The binder covers a face of a DUF3168 domain-containing protein made of beta strands and neighbouring loops. This surface mixes aromatic and aliphatic side chains with polar and charged ones.

Target sequence: MSLPTFDTARDEIQGLFKARWDAETPAVNGGVVPRVEWQGVDAQTPPPVGAPWARVTVRHSNTPVHTLAPAGSRRFTRTGLVTVQVFTPTIDGGGLSLAEKLATIARNAYEGRGTASGIWFRNARIQEIGLDPAGWYQMNVLVEFQYDERR

Starting design, a 69-residue minibinder: MSKREQYEDLIREMLRLMGRAYERGDFKAHYELLDLQDDLIFPQDERGSPSREALDAYYEILDRYEAAQ

Predicted starting complex, target first:
């Protein structure tokens, strides 16, 4: 079991989201997994106006915390935030109810969880943003993460 | 109005601007606003206030929209 590193932590965090999202969203979205957009990936087409979608972003904090340790052995605690911006169509109804279900799935991807490599998630929460009649209803999911990187 | 209410109004206004950009086919602006909204979320996780850098970027984008109208 390799420990998490700055390079691999994003992939693990994204993998947890994708696994849960792909497994659970069809049940609340007519058998269809809503489109996911990832930070740093050039989307070739805009999201369709009549379908829900989400954007997932993983950001490390710039303030590492470490413990004192015997010479030659140190633990650096890395922390950060996962944000999921969840959008549902406002045209033809259903925006809030679907957004709540999708945000709950996204929150549950992380709530009370950790990876086998030792990334832990906490304080998973849903933030209601609101309605734009001409576009989307939006909810955000915010999740704090941390892991120890040893060196 | 409280700082939290001002922040919430800002985030909702960005959602509205994203919708307007989307309707007119300005997808570059749409994604710039999406990214900026996330930047505002991230700096607030400790204090609940946006960073100065995120606010400056927001007002630059807003000025572009006003100039383009």
């Amino acid at each position: 079991m390799s420990l998490p590193t700055f390079d691999t932590a994003r992939d693990e965090i994204q993998g947890l989201f994708k696994a849960r999202w792909d497994a659970e969203t069809p049940a609340v979205n007519g058998g269809v997994v809503p489109r996911v957009e990832w930070q740093g990936v050039d989307a070739q087409t805009p999201p369709p106006v009549g379908a829900p979608w989400a954007r997932v972003t993983v950001r490390h904090s710039n303030t590492p915390v470490h413990t004192l340790a015997p010479a030659g052995s140190r633990r650096f605690t890395r922390t950060g935030l996962v944000t999921v911006q969840v959008f549902t169509p406002t045209i033809d109804g259903g925006g809030l109810s679907l957004a709540e279900k999708l945000a709950t799935i996204a929150r549950n991807a992380y709530e009370g969880r950790g990876t086998a490599s030792g990334i832990w998630f906490r304080n998973a929460r849903i933030q209601e943003i609101g309605l734009d009649p001409a576009g989307w209803y939006q909810m955000n999911v915010l999740v704090e993460f941390q892991y120890d990187e040893r060196r | 109005m409280s700082k939290r209410e001002q922040y919430e109004d800002l985030i909702r206004e960005m959602l509205r601007l994203m919708g307007r950009a989307y309707e007119r086919g300005d997808f570059k602006a749409h994604y710039e606003l999406l990214d900026l909204q996330d930047d505002l979320i991230f700096p607030q996780d400790e204090r609940g206030s946006p960073s100065r850098e995120a606010l400056d970027a927001y007002y630059e984008i807003l000025d572009r929209y006003e100039a383009a109208q």

All structures and binding effects here are model predictions, and experiments might show something different. Each variant mutates the binder's parent sequence, the best design so far, and is compared with it.

What happens when tyrosine 22, in the first helix, is changed to histidine?

Result: Predicted affinity increases greatly, and this becomes the parent sequence. His22 keeps the tyrosine's packing on the target's Pro46, Val49 and Trp136 and its hydrogen bond to the Pro47 backbone, but loses Pro47 packing and the Val49 backbone bond. The smaller ring may let the binder settle better, since its Tyr7 gains a hydrogen bond to target Gln127, Met18 reaches target Trp136, and Tyr31 reaches target Pro46.

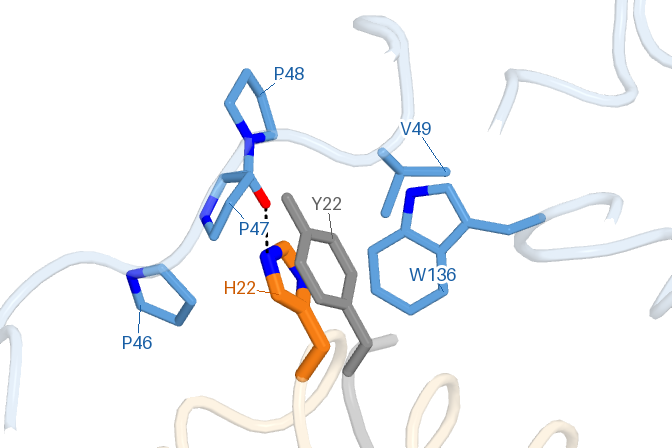
Tyrosine 22 to histidine near target Pro46, Pro47, Val49 and Trp136, with the old side chain gray, the new one orange and the target blue. In every panel, a dashed line is a polar contact in that particular model; some don't hold up in repeat predictions, and the text doesn't count them.

How does leucine 15 to histidine, on the same helix, fare?

Result: It scores far below the parent sequence. Leu15 packs on the target's Phe87, Leu131, Trp136 and Gln138. Histidine adds hydrogen bonds to Gln138 and the Gly130 and Trp136 backbones, but binder Met18 and His30 leave Trp136, and Tyr7 loses its bond. A polar ring probably suits this largely hydrophobic patch poorly.

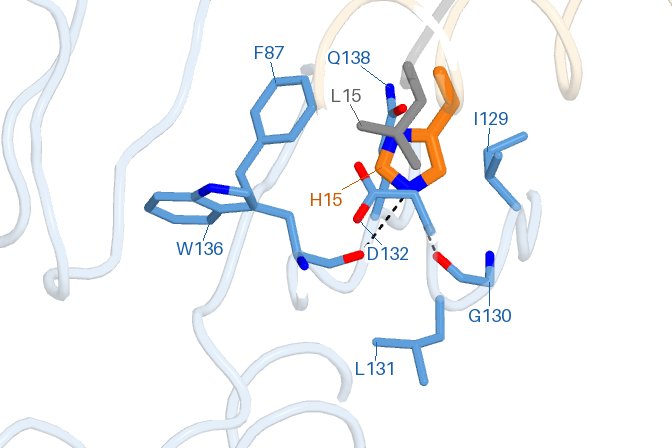
Leucine 15 to histidine among target Phe87, Gly130, Leu131, Trp136 and Gln138.

What does aspartate 38 to glycine do in the second helix?

Result: Predicted affinity decreases sharply. Asp38 rests on target Thr57, forms a salt bridge with Arg59 and hydrogen-bonds to Thr83, whereas glycine only grazes Gln85. The lost contacts are a likely cause, and glycine may also loosen the helix.

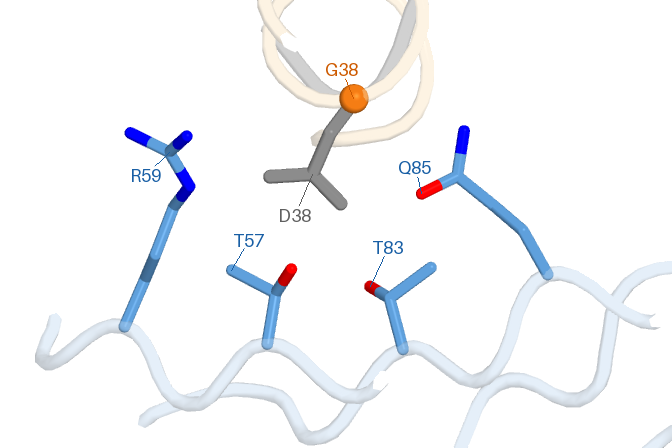
Aspartate 38 to glycine beside target Thr57, Arg59, Thr83 and Gln85.

One helical turn along, what is the effect of phenylalanine 42 to tryptophan?

Result: The variant is inferior by the score. Tryptophan keeps phenylalanine's packing on the target's Arg59, Ser61 and Leu81 and adds Gly80, but binder Tyr7 loses its bond to target Gln127. The larger ring may shift the binder unfavorably.

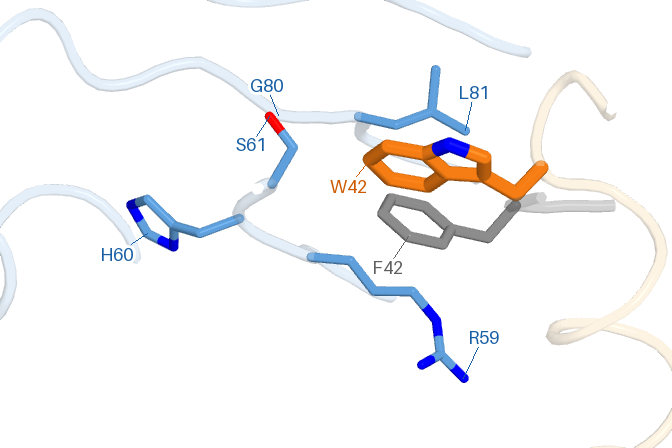
Phenylalanine 42 to tryptophan near target Arg59, Ser61, Gly80 and Leu81.

What if leucine 34 to aspartate is combined with phenylalanine 42 to glutamine, both in the second helix?

Result: The pair scores far below the parent sequence, and no reliable bound arrangement emerges. Leu34 normally sits against the target's Trp53, Arg55 and Phe87, with its backbone hydrogen-bonded to Gln85. Making two hydrophobic contact residues polar plausibly undermines the interface, though neither mutation can be blamed alone.

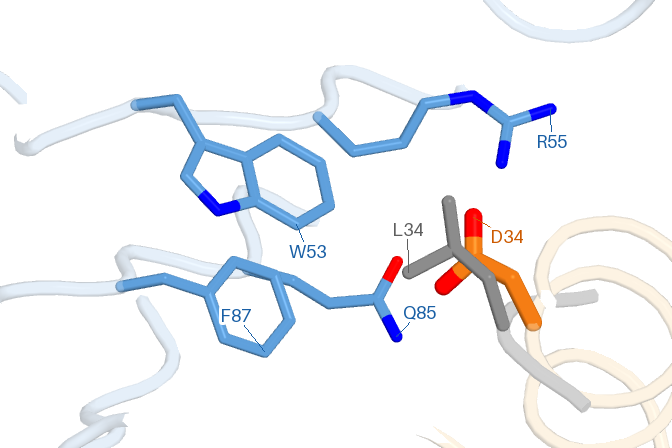
Leucine 34 to aspartate, laid onto the earlier design's pose, with target Trp53, Arg55, Gln85 and Phe87.

How do isoleucine 11 to leucine, in the first helix, and phenylalanine 27 to asparagine, in the second, perform together?

Result: Predicted affinity increases, and both mutations enter the parent sequence. Leu11 packs on target Ile129, as isoleucine did. Phe27 lay against the target's Thr45 and Pro46, while Asn27 keeps Pro46 and hydrogen-bonds to the backbones of Ala43 and Gln44. This comparison cannot divide the credit.

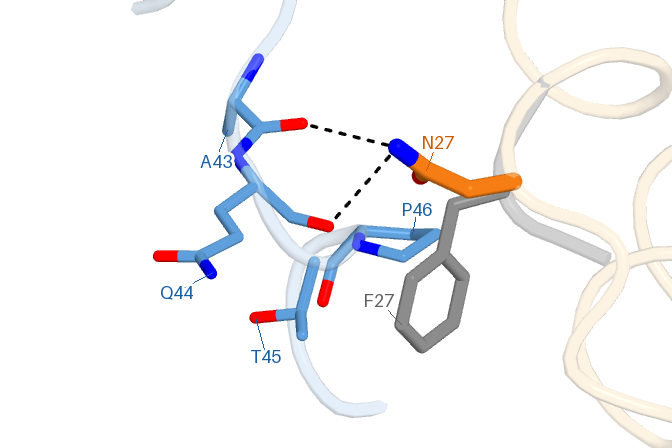
Phenylalanine 27 to asparagine beside target Ala43, Gln44, Thr45 and Pro46.

What follows from tyrosine 7 to phenylalanine, early in the first helix?

Result: Predicted affinity decreases steeply. Without the hydroxyl, the hydrogen bond to target Gln127 disappears and the ring finds no stable contact. So small a chemical change suggests that this bond matters.

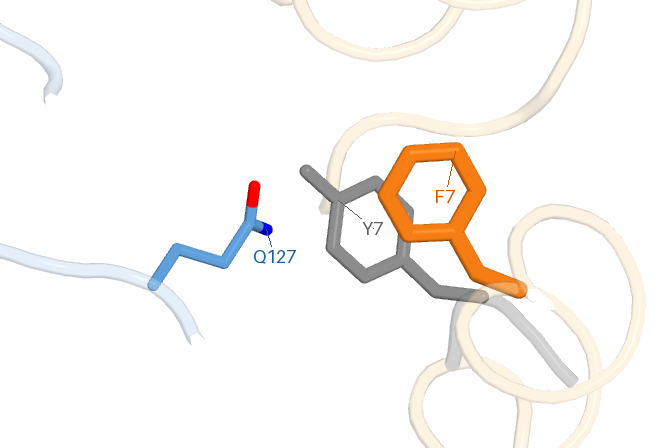
Tyrosine 7 to phenylalanine near target Gln127.

With Leu11 in place, what does asparagine 27 to phenylalanine do?

Result: This reversal is far inferior by the score, supporting a contribution from Asn27 to the earlier gain. Phenylalanine touches target Pro46 but cannot make the bonds to Ala43 and Gln44, and binder Tyr7 loses its bond too. Either the missing bonds or the ring's bulk against the loop could be responsible.

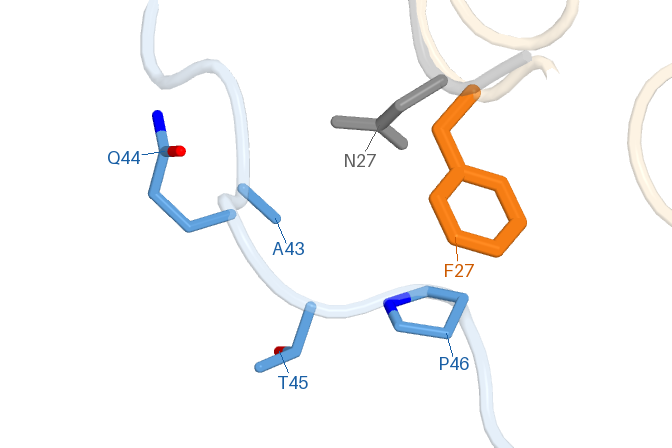
Asparagine 27 to phenylalanine beside target Ala43, Gln44, Thr45 and Pro46.

How does the binder respond to leucine 34 to tryptophan?

Result: It scores far below the parent sequence, and its placement on the target becomes uncertain. The space that leucine fills between target Trp53, Arg55 and Phe87 may be too small for a double ring.

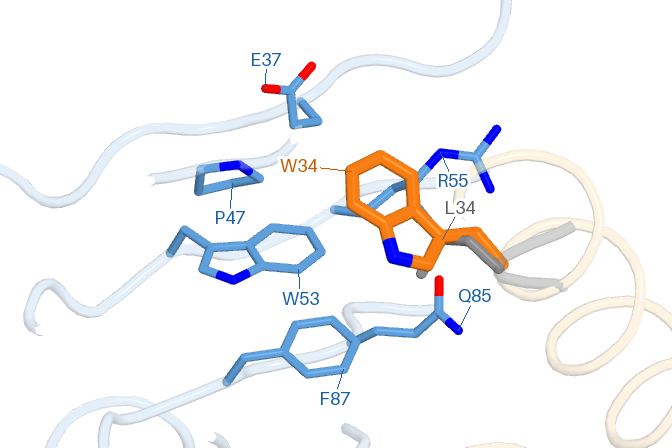
Leucine 34 to tryptophan with target Trp53, Arg55, Gln85 and Phe87.

And leucine 34 to valine?

Result: Predicted affinity decreases. Valine keeps the packing on target Arg55 and the backbone bond to Gln85, but loses Trp53 and Phe87. It appears too short to reach these aromatic rings.

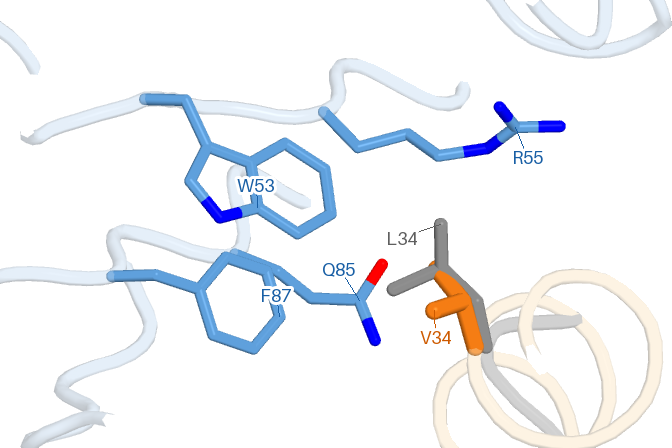
Leucine 34 to valine with target Trp53, Arg55, Gln85 and Phe87.

What comes of proline 43 to aspartate, further along the second helix?

Result: The variant is superior by the score and becomes the parent sequence. Proline only brushes target Leu81, and Asp43 has no lasting contact. Nearby, however, binder Asp45 now packs on Leu81 and forms a salt bridge with target Arg125, while binder Asp38 loses its bond to target Thr83. The benefit seems indirect, perhaps because removing proline lets the helix rearrange.

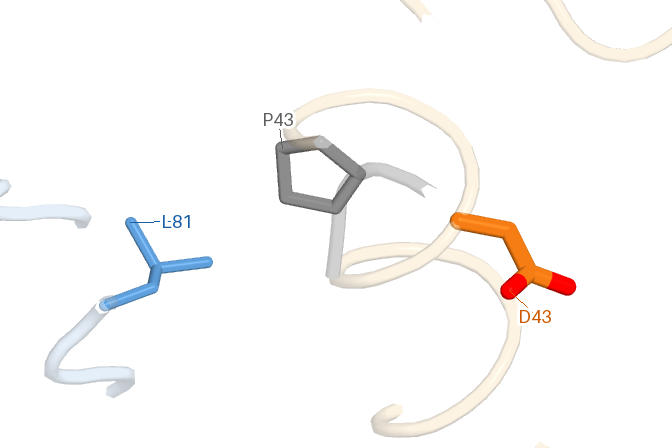
Proline 43 to aspartate near target Leu81.

What is the effect of leucine 11 to isoleucine in this background?

Result: It scores below the parent sequence, so Leu11 stays. Both isomers pack on target Ile129, but with isoleucine, binder Tyr7 loses its bond and Leu15 moves from target Ile129 and Asp132 to Leu131. Branching nearer the backbone may alter how the first helix sits.

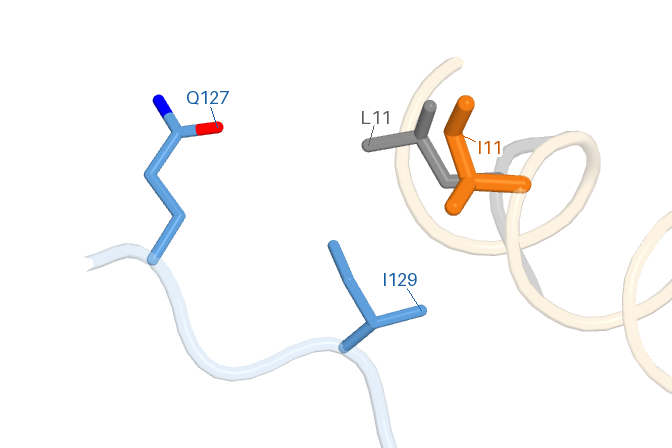
Leucine 11 to isoleucine near target Gln127 and Ile129.

How does isoleucine 41 to glutamine, in the second helix, compare?

Result: Predicted affinity decreases greatly. Isoleucine packs on the target's Thr83 and Leu142. Glutamine keeps Leu142, gives up Thr83 and hydrogen-bonds to Gln127, while binder Tyr7 loses its own bond to that residue. The amide may compete with Tyr7 as well as providing less hydrophobic packing.

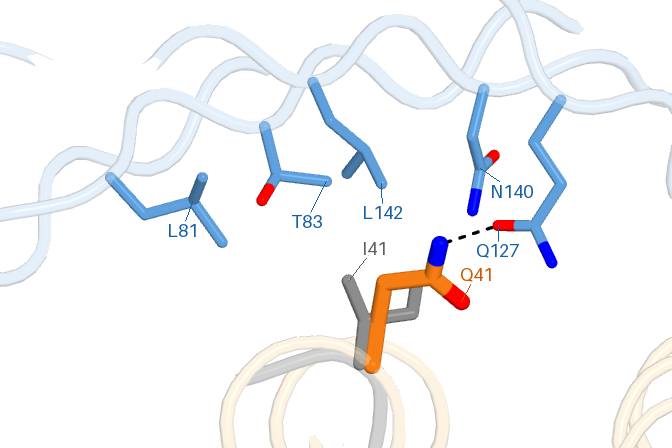
Isoleucine 41 to glutamine near target Thr83, Gln127 and Leu142.

What about leucine 34 to phenylalanine?

Result: The variant is inferior by the score. The ring still meets target Trp53, Arg55 and Phe87, but loses both the packing and the backbone bond with Gln85, and binder His30 leaves Trp53. Together with valine and tryptophan, this suggests that the site selects for leucine's size and shape.

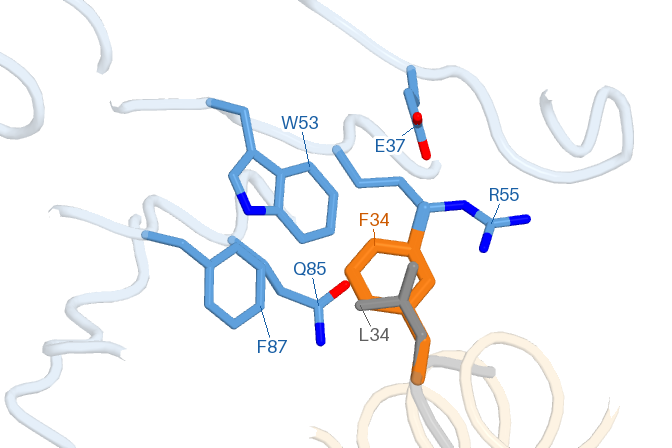
Leucine 34 to phenylalanine with target Trp53, Arg55, Gln85 and Phe87.

What does asparagine 27 to leucine do?

Result: Predicted affinity is essentially unchanged, and Asn27 is retained. Leucine packs on target Pro46 without asparagine's remaining bond to the Ala43 backbone. That bond therefore looks dispensable, and phenylalanine's bulk or shape better explains its poor showing here.

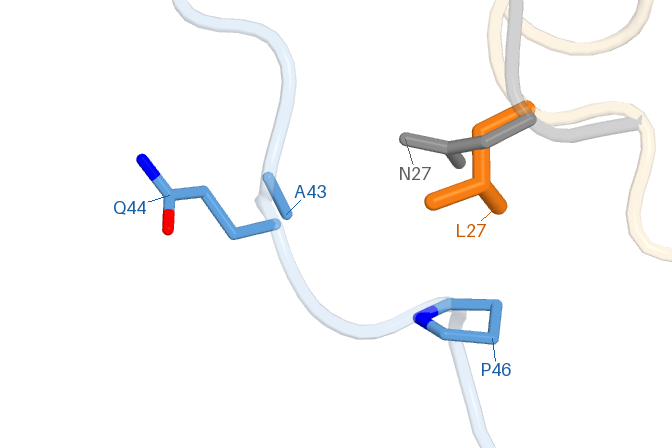
Asparagine 27 to leucine beside target Ala43, Gln44 and Pro46.

How does aspartate 38 to asparagine fare?

Result: It scores about level with the parent sequence, which keeps Asp38. Asparagine still rests on target Thr57 and replaces the Arg59 salt bridge with hydrogen bonds to Arg59 and Thr83. Given the glycine variant, a short polar side chain seems to matter more than the charge.

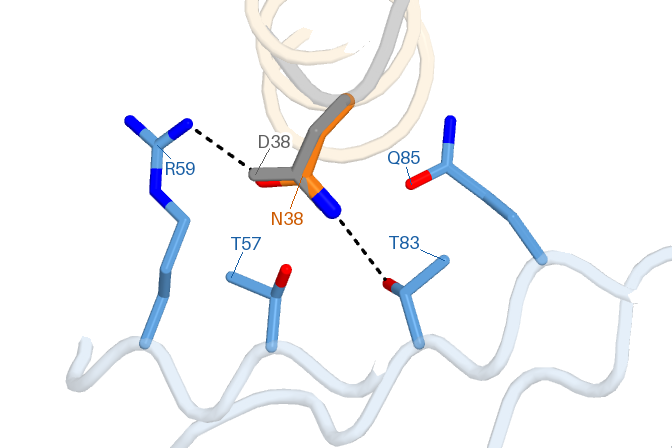
Aspartate 38 to asparagine beside target Thr57, Arg59 and Thr83.

What happens with aspartate 45 to tyrosine, in the second helix?

Result: The two are comparable by the score, and Asp45 remains. Aspartate touches target Leu81 and pairs with Arg125, but lies near the like charge of Glu144. Tyrosine packs on Gly80, Leu81 and Glu144 and hydrogen-bonds to the Gly80 backbone. These contacts and the relief of repulsion may offset the lost salt bridge.

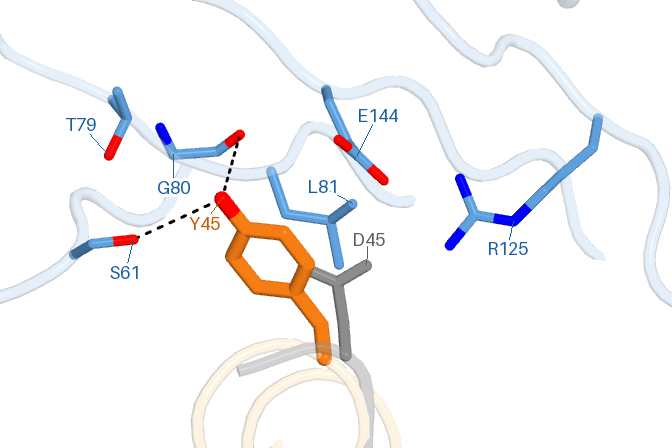
Aspartate 45 to tyrosine near target Gly80, Leu81, Arg125 and Glu144.

The best design overall carries tyrosine 22 to histidine, isoleucine 11 to leucine, phenylalanine 27 to asparagine and proline 43 to aspartate. It scores far above the starting design, and its interface is predicted with confidence.

Final sequence: MSKREQYEDLLREMLRLMGRAHERGDNKAHYELLDLQDDLIFDQDERGSPSREALDAYYEILDRYEAAQ

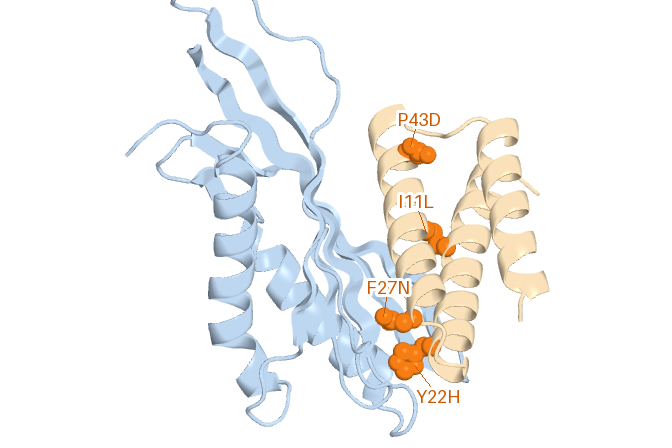
The whole final complex, with the target pale blue, the binder pale orange and side chains that differ from the start as orange spheres.

The predictions favor a binder with closely fitted hydrophobic side chains: Leu34 against the target's Trp53, Arg55 and Phe87, Leu15 by Phe87, Leu11 on Ile129, Ile41 on Thr83 and Leu142, and Phe42 on Arg59 and Leu81. Around these, they favor Tyr7 with its hydroxyl bonded to target Gln127, and aspartate or asparagine at 38 facing target Arg59. The target loop around Pro46 is best met by histidine at 22 and a modestly sized residue, asparagine or leucine, at 27. Aspartate is preferred to proline at 43, and position 45 accepts aspartate or tyrosine.

They disfavor resizing Leu34, enlarging Phe42, placing phenylalanine at 7 or 27, and putting glycine at 38. Polar replacements at 15 and 41 are also best avoided, since their new hydrogen bonds come with lower predicted affinity.